Mutating a minibinder against a SET domain-containing protein from Neobacillus drentensis

Target sequence: MELFEVGECKYGRGIFATRNIYKGELIHEAPVIISPSSEYKKLKKTIFIEYVFWWGEDLEECALALGYGSLFNHSYTPNALYKLNLAQKTIDIYAHTDIKEGEEIMINYNGDPFDQTPVWFDVH

Starting binder, 65 residues: QYLTEEEALARLEEARGKDELVRFRYLDENGRRFQVIGIWGDDDEDTPDNRRFKKIYEQLKKALQ

The site on the target combined a basic patch (K41, K44 and K45, beside Y40), an acidic loop around D58 and L59 with W54 nearby, and a long stretch running from N110 to V123. In the starting model, the binder's loop residues D19 and E45 paired with the lysines, and its first strand reached the acidic loop. Its second strand made backbone hydrogen bonds to target D115 and T117, while its second helix lay against target P118 and W120.

All structures and binding outcomes described here were computed, and none was measured. Each trial introduced mutations into the parent, meaning the best design up to that point.

Trial 1. The mutations D49G and R51N, both in the binder's second helix, were predicted to weaken binding. In the parent, D49 hydrogen-bonded to target Y40, and R51 lay against target W120. The mutant could not be placed reliably on the target, so its contacts were unknown. Glycine has no side chain to accept a hydrogen bond and tends to loosen helices, either of which may have mattered. The parent was retained.

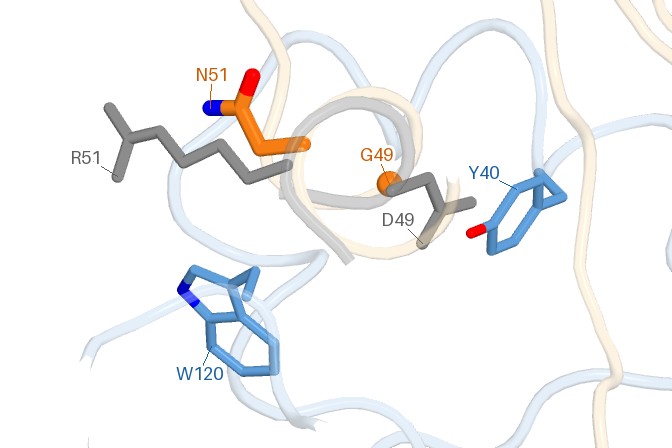
Binder mutations D49G and R51N near target Y40 and W120, with old side chains in gray, new ones in orange and target residues in blue. Here and below, any dashes link polar atoms that lie close in one sampled model; the text goes by what most predictions agree on, which may be fewer bonds.

Trial 2. D49I and R51F put hydrophobic residues at the same positions and were predicted to be deleterious. Again no dependable arrangement of the complex emerged. Phenylalanine could in principle stack on target W120, but isoleucine cannot reproduce the aspartate's hydrogen bond to target Y40, a plausible cost. Neither mutation was kept.

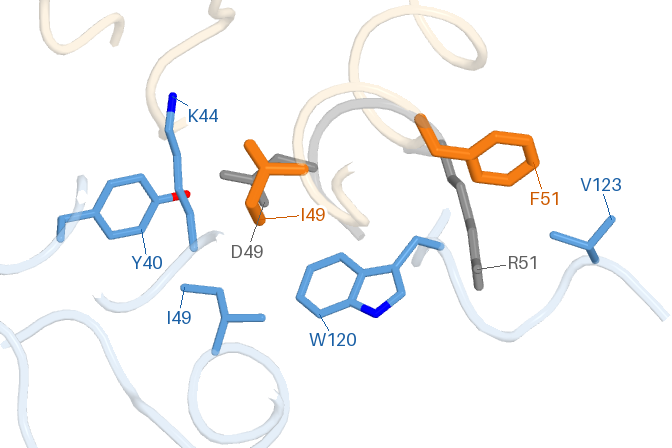
Binder mutations D49I and R51F with target Y40, K44, I49, W120 and V123.

Trial 3. With F34Y, E45R and R51Y, the modelled interaction got weaker, and the parent stood. F34, in the second strand, had rested against target Q116 and T117, and E45 had formed salt bridges with target K44 and K45. An arginine facing those lysines would be expected to repel them, although the mutant's position was too uncertain to confirm this or to judge the tyrosines.

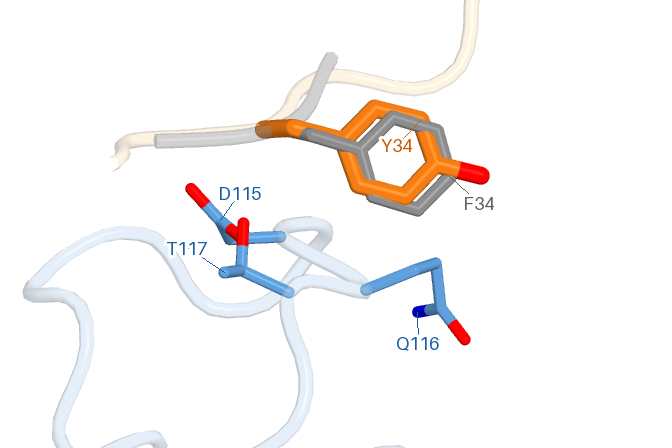
Binder mutation F34Y beside target D115, Q116 and T117.

Trial 4. D49S, R51L and K55N, all in the second helix, were predicted to destabilize the complex and were discarded. The parent's K55 lay along target P118, hydrogen-bonded to the backbone of V119 and F121, and paired with D122. Asparagine is shorter and uncharged, so it probably could not do the same. The contacts with target Y40 and W120 were also at risk, but there was no trustworthy structure to inspect.

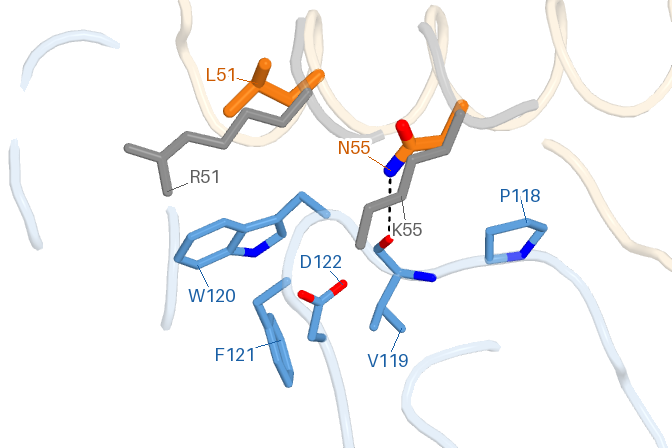
Binder mutations K55N and R51L with the target segment from P118 to D122.

Trial 5. The strand mutations R23V and F34Y were predicted to impair binding. R23 had donated a hydrogen bond to the backbone of target D58 and leaned on L59, and a valine side chain has neither that donor nor that reach. The binding geometry was unresolved, however, and the hydroxyl added at binder position 34 could also have contributed. The parent was unchanged.

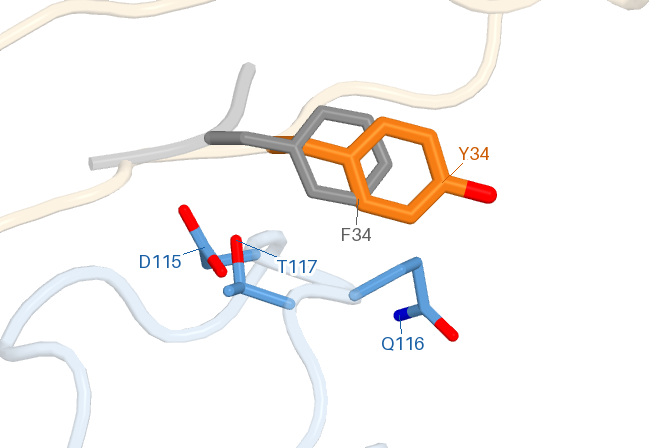
Binder mutation F34Y with the target segment from D115 to T117.

Trial 6. E45D and D49Q were together predicted to be deleterious and were dropped. Aspartate kept the charge that faced target K44 and K45 but shortened its reach, while glutamine lengthened and neutralized the partner of target Y40. These polar contacts may have depended on precise geometry, though the model gave no reliable view of the mutant complex.

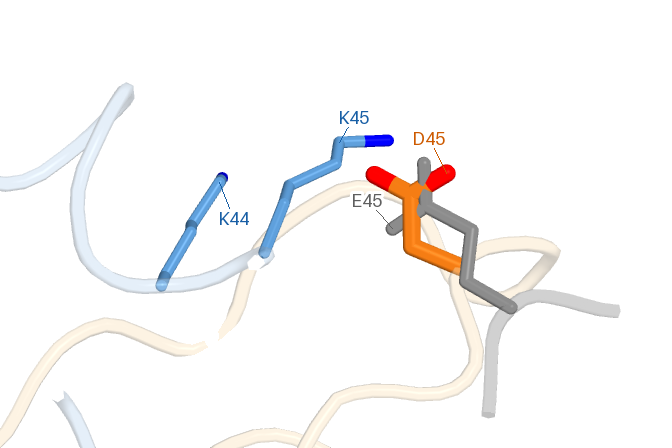
Binder mutation E45D beside target K44 and K45.

Trial 7. L21R in a loop and Q35S in the second strand were predicted to strengthen binding. L21 had touched target W54, whereas R21 hydrogen-bonded to the backbone of target D58 and L59 and lay against E60. A long, positive hydrogen-bond donor is a reasonable match for this acidic region. S35 preserved the backbone bonds to target D115 and T117 and added a side-chain bond to D115. Elsewhere, binder I37 gained contact with target L59, while binder P48 and Q59 lost touch with target E50 and P118, respectively. Either mutation could have supplied the benefit, and both passed into the new parent.

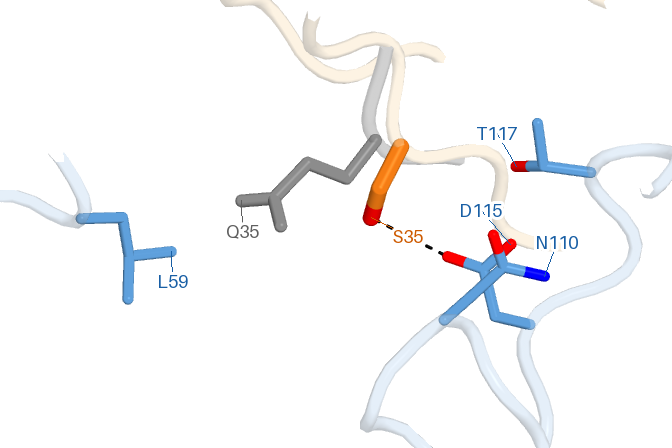
Binder mutation Q35S with target L59, N110, D115 and T117.

Trial 8. The combination E45I, R51A and R52A was predicted to weaken binding greatly and was rejected. Isoleucine gave up the salt bridges to target K44 and K45 and found no lasting contact in their place. A51 only grazed target W120 and V123, and A52 kept W120 but no longer reached V119. Binder K55 also lost its bond to the backbone of target F121. Removing charge pairing and helix packing together probably accounted for the size of the effect.

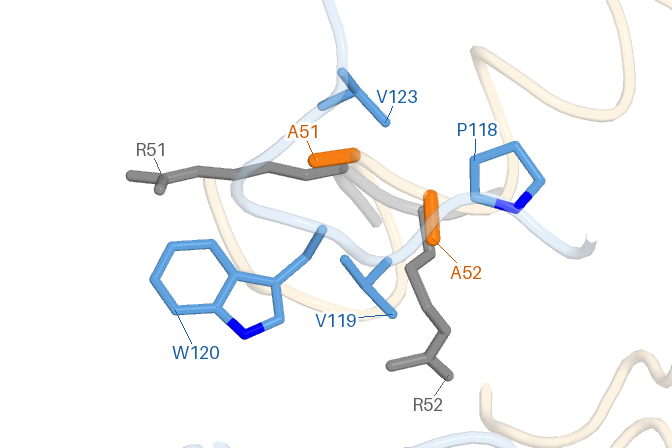
Binder mutations R52A and R51A with target P118, V119, W120 and V123.

Trial 9. R52V and I56V, in the second helix, were predicted to be beneficial, and this design became the parent. V52 covered target V119 and W120 just as arginine had, suggesting that a compact hydrophobic group sufficed there. V56 retained target P118 but lost T117. Since nothing new was touched, the contacts did not explain the gain.

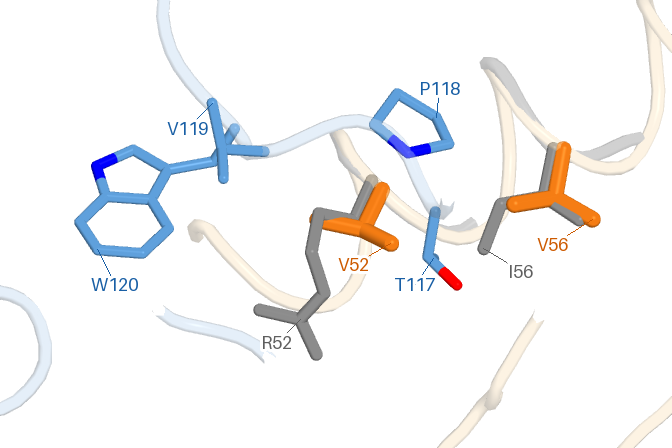
Binder mutations R52V and I56V with the target segment from T117 to W120.

Trial 10. With A10K, I39E and V56L, the modelled interaction got stronger, and all were carried forward. The loop residue I39 had presented a hydrocarbon side chain to target Y40, K41 and K44. Glutamate still lay against Y40 but formed salt bridges with the lysines, an apparently better fit to the basic patch. L56 restored contact with target T117 alongside P118, while position 10, in the first helix, had no persistent target contact before or after. Binder R51 moved from target W120 to V123, which binder K55 also reached. Binder D19 stopped packing against target K41, and binder E45 lost its bridge to target K44. The separate effects of the mutations were not resolved.

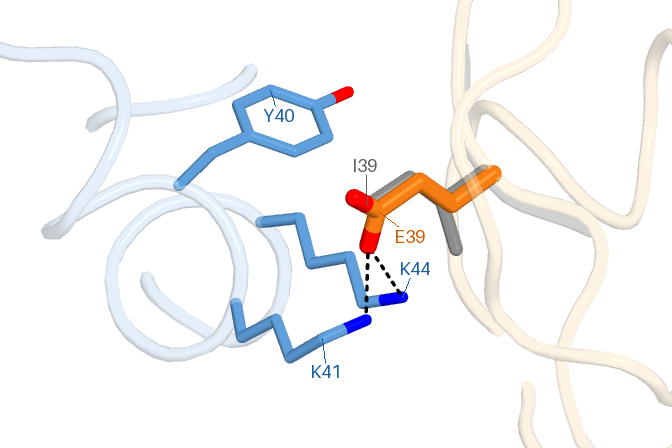
Binder mutation I39E with target Y40, K41 and K44.

Trial 11. R23Q and E39Y were predicted to destabilize the complex, so the parent was kept. Q23 merely brushed target D58 and L59, without the arginine's hydrogen bond to the backbone. Y39 rested on target Y40 and K41 but could form no salt bridges. Small gains elsewhere, including a bond from binder R51 to the backbone of target V123, apparently did not make up for these losses.

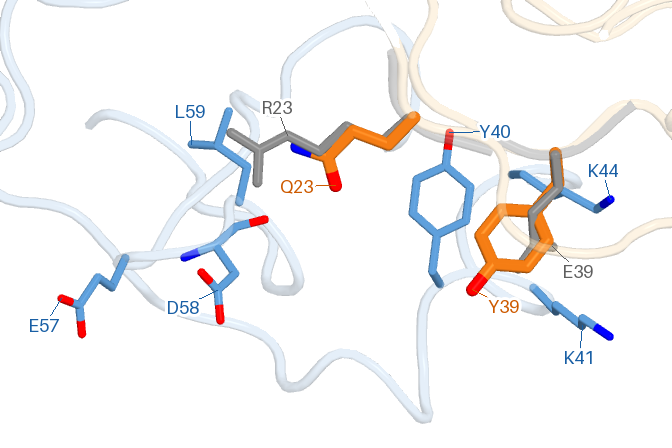
Binder mutations E39Y and R23Q with target Y40, K41, K44 and the segment from E57 to L59.

Trial 12. I37G and K55N were predicted to impair binding and were not adopted. I37, in the second strand, had packed against target W54 and L59, whereas glycine scarcely reached W54. N55 touched target P118 in place of V123. Binder R21 also shifted, leaving the backbone of target D58 and L59 for that of E60 and settling against Y40 and W54. The isoleucine may therefore have both covered a hydrophobic patch and helped to position R21.

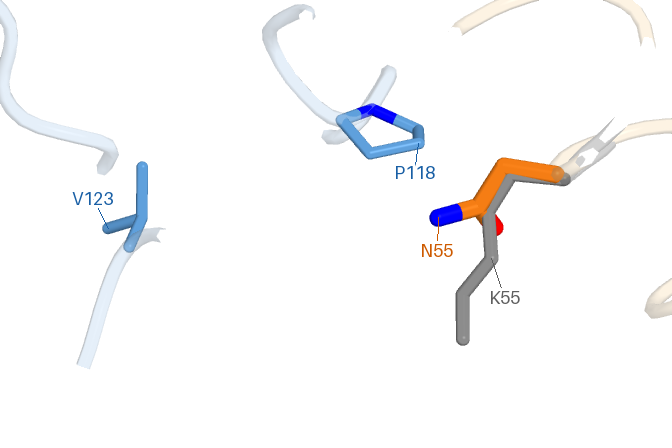
Binder mutation K55N with target P118 and V123.

Trial 13. After R32N, S35R and D49S, the modelled interaction got weaker, and the parent remained. N32 kept the second strand's contact with target Q116. R35 retained the backbone bonds and reached target N110, but forfeited the serine's side-chain bond to D115. S49 hardly met target Y40 and no longer hydrogen-bonded to it. The lost bonds probably outweighed the new contacts, which included binder R51 returning to target W120.

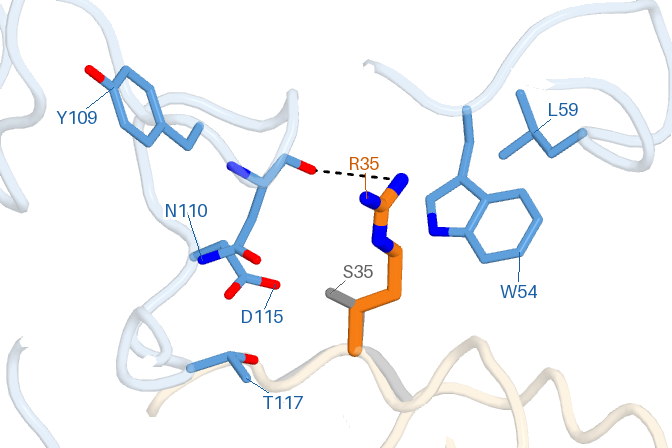
Binder mutation S35R with target W54, L59, Y109, N110, D115 and T117.

Trial 14. The loop mutations Y2L and T47R were predicted to be deleterious and were set aside. Both original residues were peripheral, with Y2 just reaching target D112 and T47 skimming target K44 and K45. L2 made no sustained contact. R47 packed against the lysines but brought its positive charge close to K44, so repulsion may have outweighed the added packing.

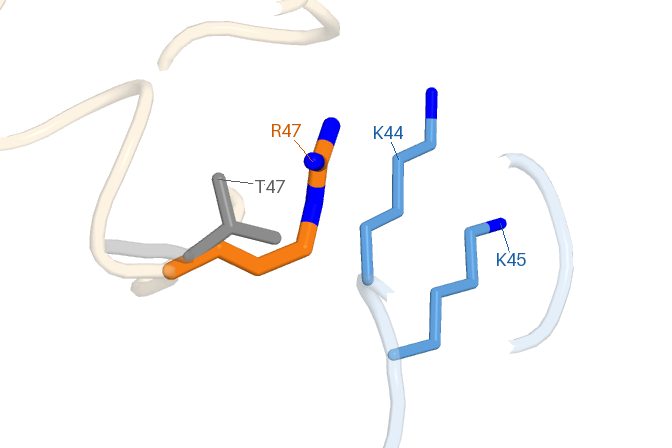
Binder mutation T47R beside target K44 and K45.

Trial 15. R32L, I37R and P48W were predicted to destabilize the complex severely, and none was kept. L32 still touched target Q116, and W48, in the second helix, added target E50 to the proline's contacts with I49 and W120. R37 kept target W54 but lost L59, and binder R21 again released the backbone of target D58 and L59. A charge placed on a hydrophobic patch was one likely cause, although the bulky tryptophan may also have fitted poorly.

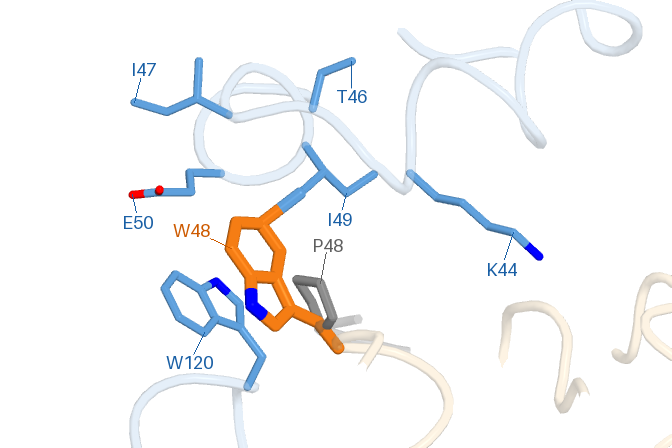
Binder mutation P48W with target K44, T46, I47, I49, E50 and W120.

Trial 16. R33M, I37M and V52F were predicted to be strongly deleterious, leaving the parent in place. In that parent, R33 of the second strand formed a salt bridge with target D112 and lay against F114. Methionine kept a backbone bond to target Q116 and touched D112 and D115, but could not pair with their charges. F52 contacted target T117 instead of W120, perhaps because it was too large for the valine's place. M37 preserved the contacts with target W54 and L59, yet binder R21 lost its hold on the acidic loop, as it had in every trial that replaced I37.

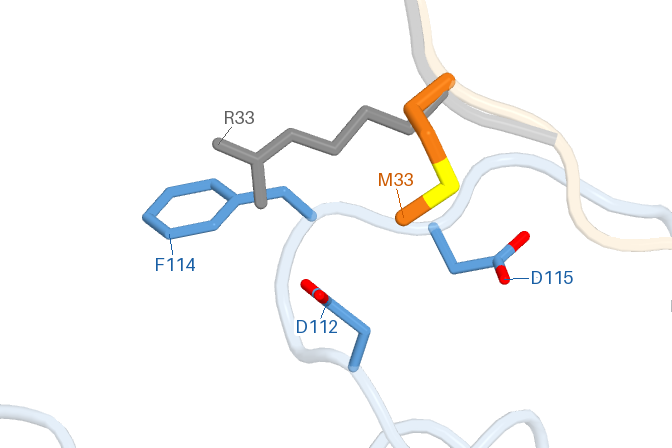
Binder mutation R33M with target D112, F114 and D115.

The best design overall came from trial 10. It carried A10K, L21R, Q35S, I39E, R52V and I56L, its interface was modelled with confidence, and it was predicted to bind far better than the starting binder.

Final binder: QYLTEEEALKRLEEARGKDERVRFRYLDENGRRFSVIGEWGDDDEDTPDNRVFKKLYEQLKKALQ

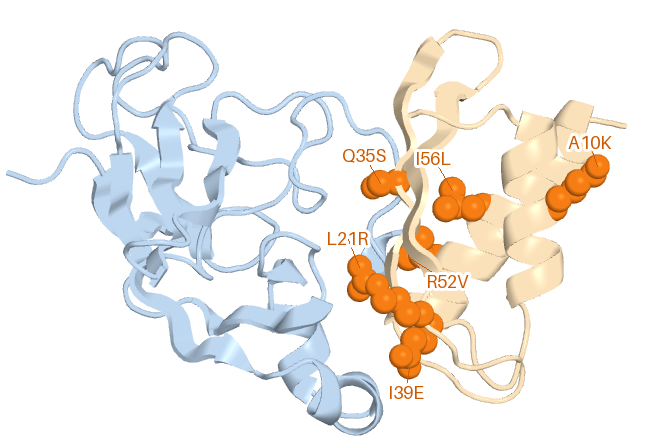
The whole final complex, with the target in pale blue, the binder in pale orange and the side chains that differ from the start as orange spheres.

Because mutations were always made in groups, the preferences at single positions are inferences. Opposite the target's K41, K44 and K45, the predictions favor acidic binder residues at 19, 39 and 45, with aspartate at 49 to hydrogen-bond to target Y40. Opposite the acidic loop, they favor arginines at 21 and 23 that can reach the target backbone, together with isoleucine at 37 over target W54 and L59. Along the binder's second strand, they favor backbone pairing with target D115 to T117, supported by arginine at 33 for target D112, phenylalanine at 34 and serine at 35. In the second helix, they favor moderately sized nonpolar residues, with P48 and V52 on target W120 and L56 on target T117 and P118, while the long side chains of R51 and K55 reach target V123. They disfavor positive charge beside the target's lysines, removal of the charged partners, glycine or other replacements at 37, and large aromatic side chains at 48 or 52.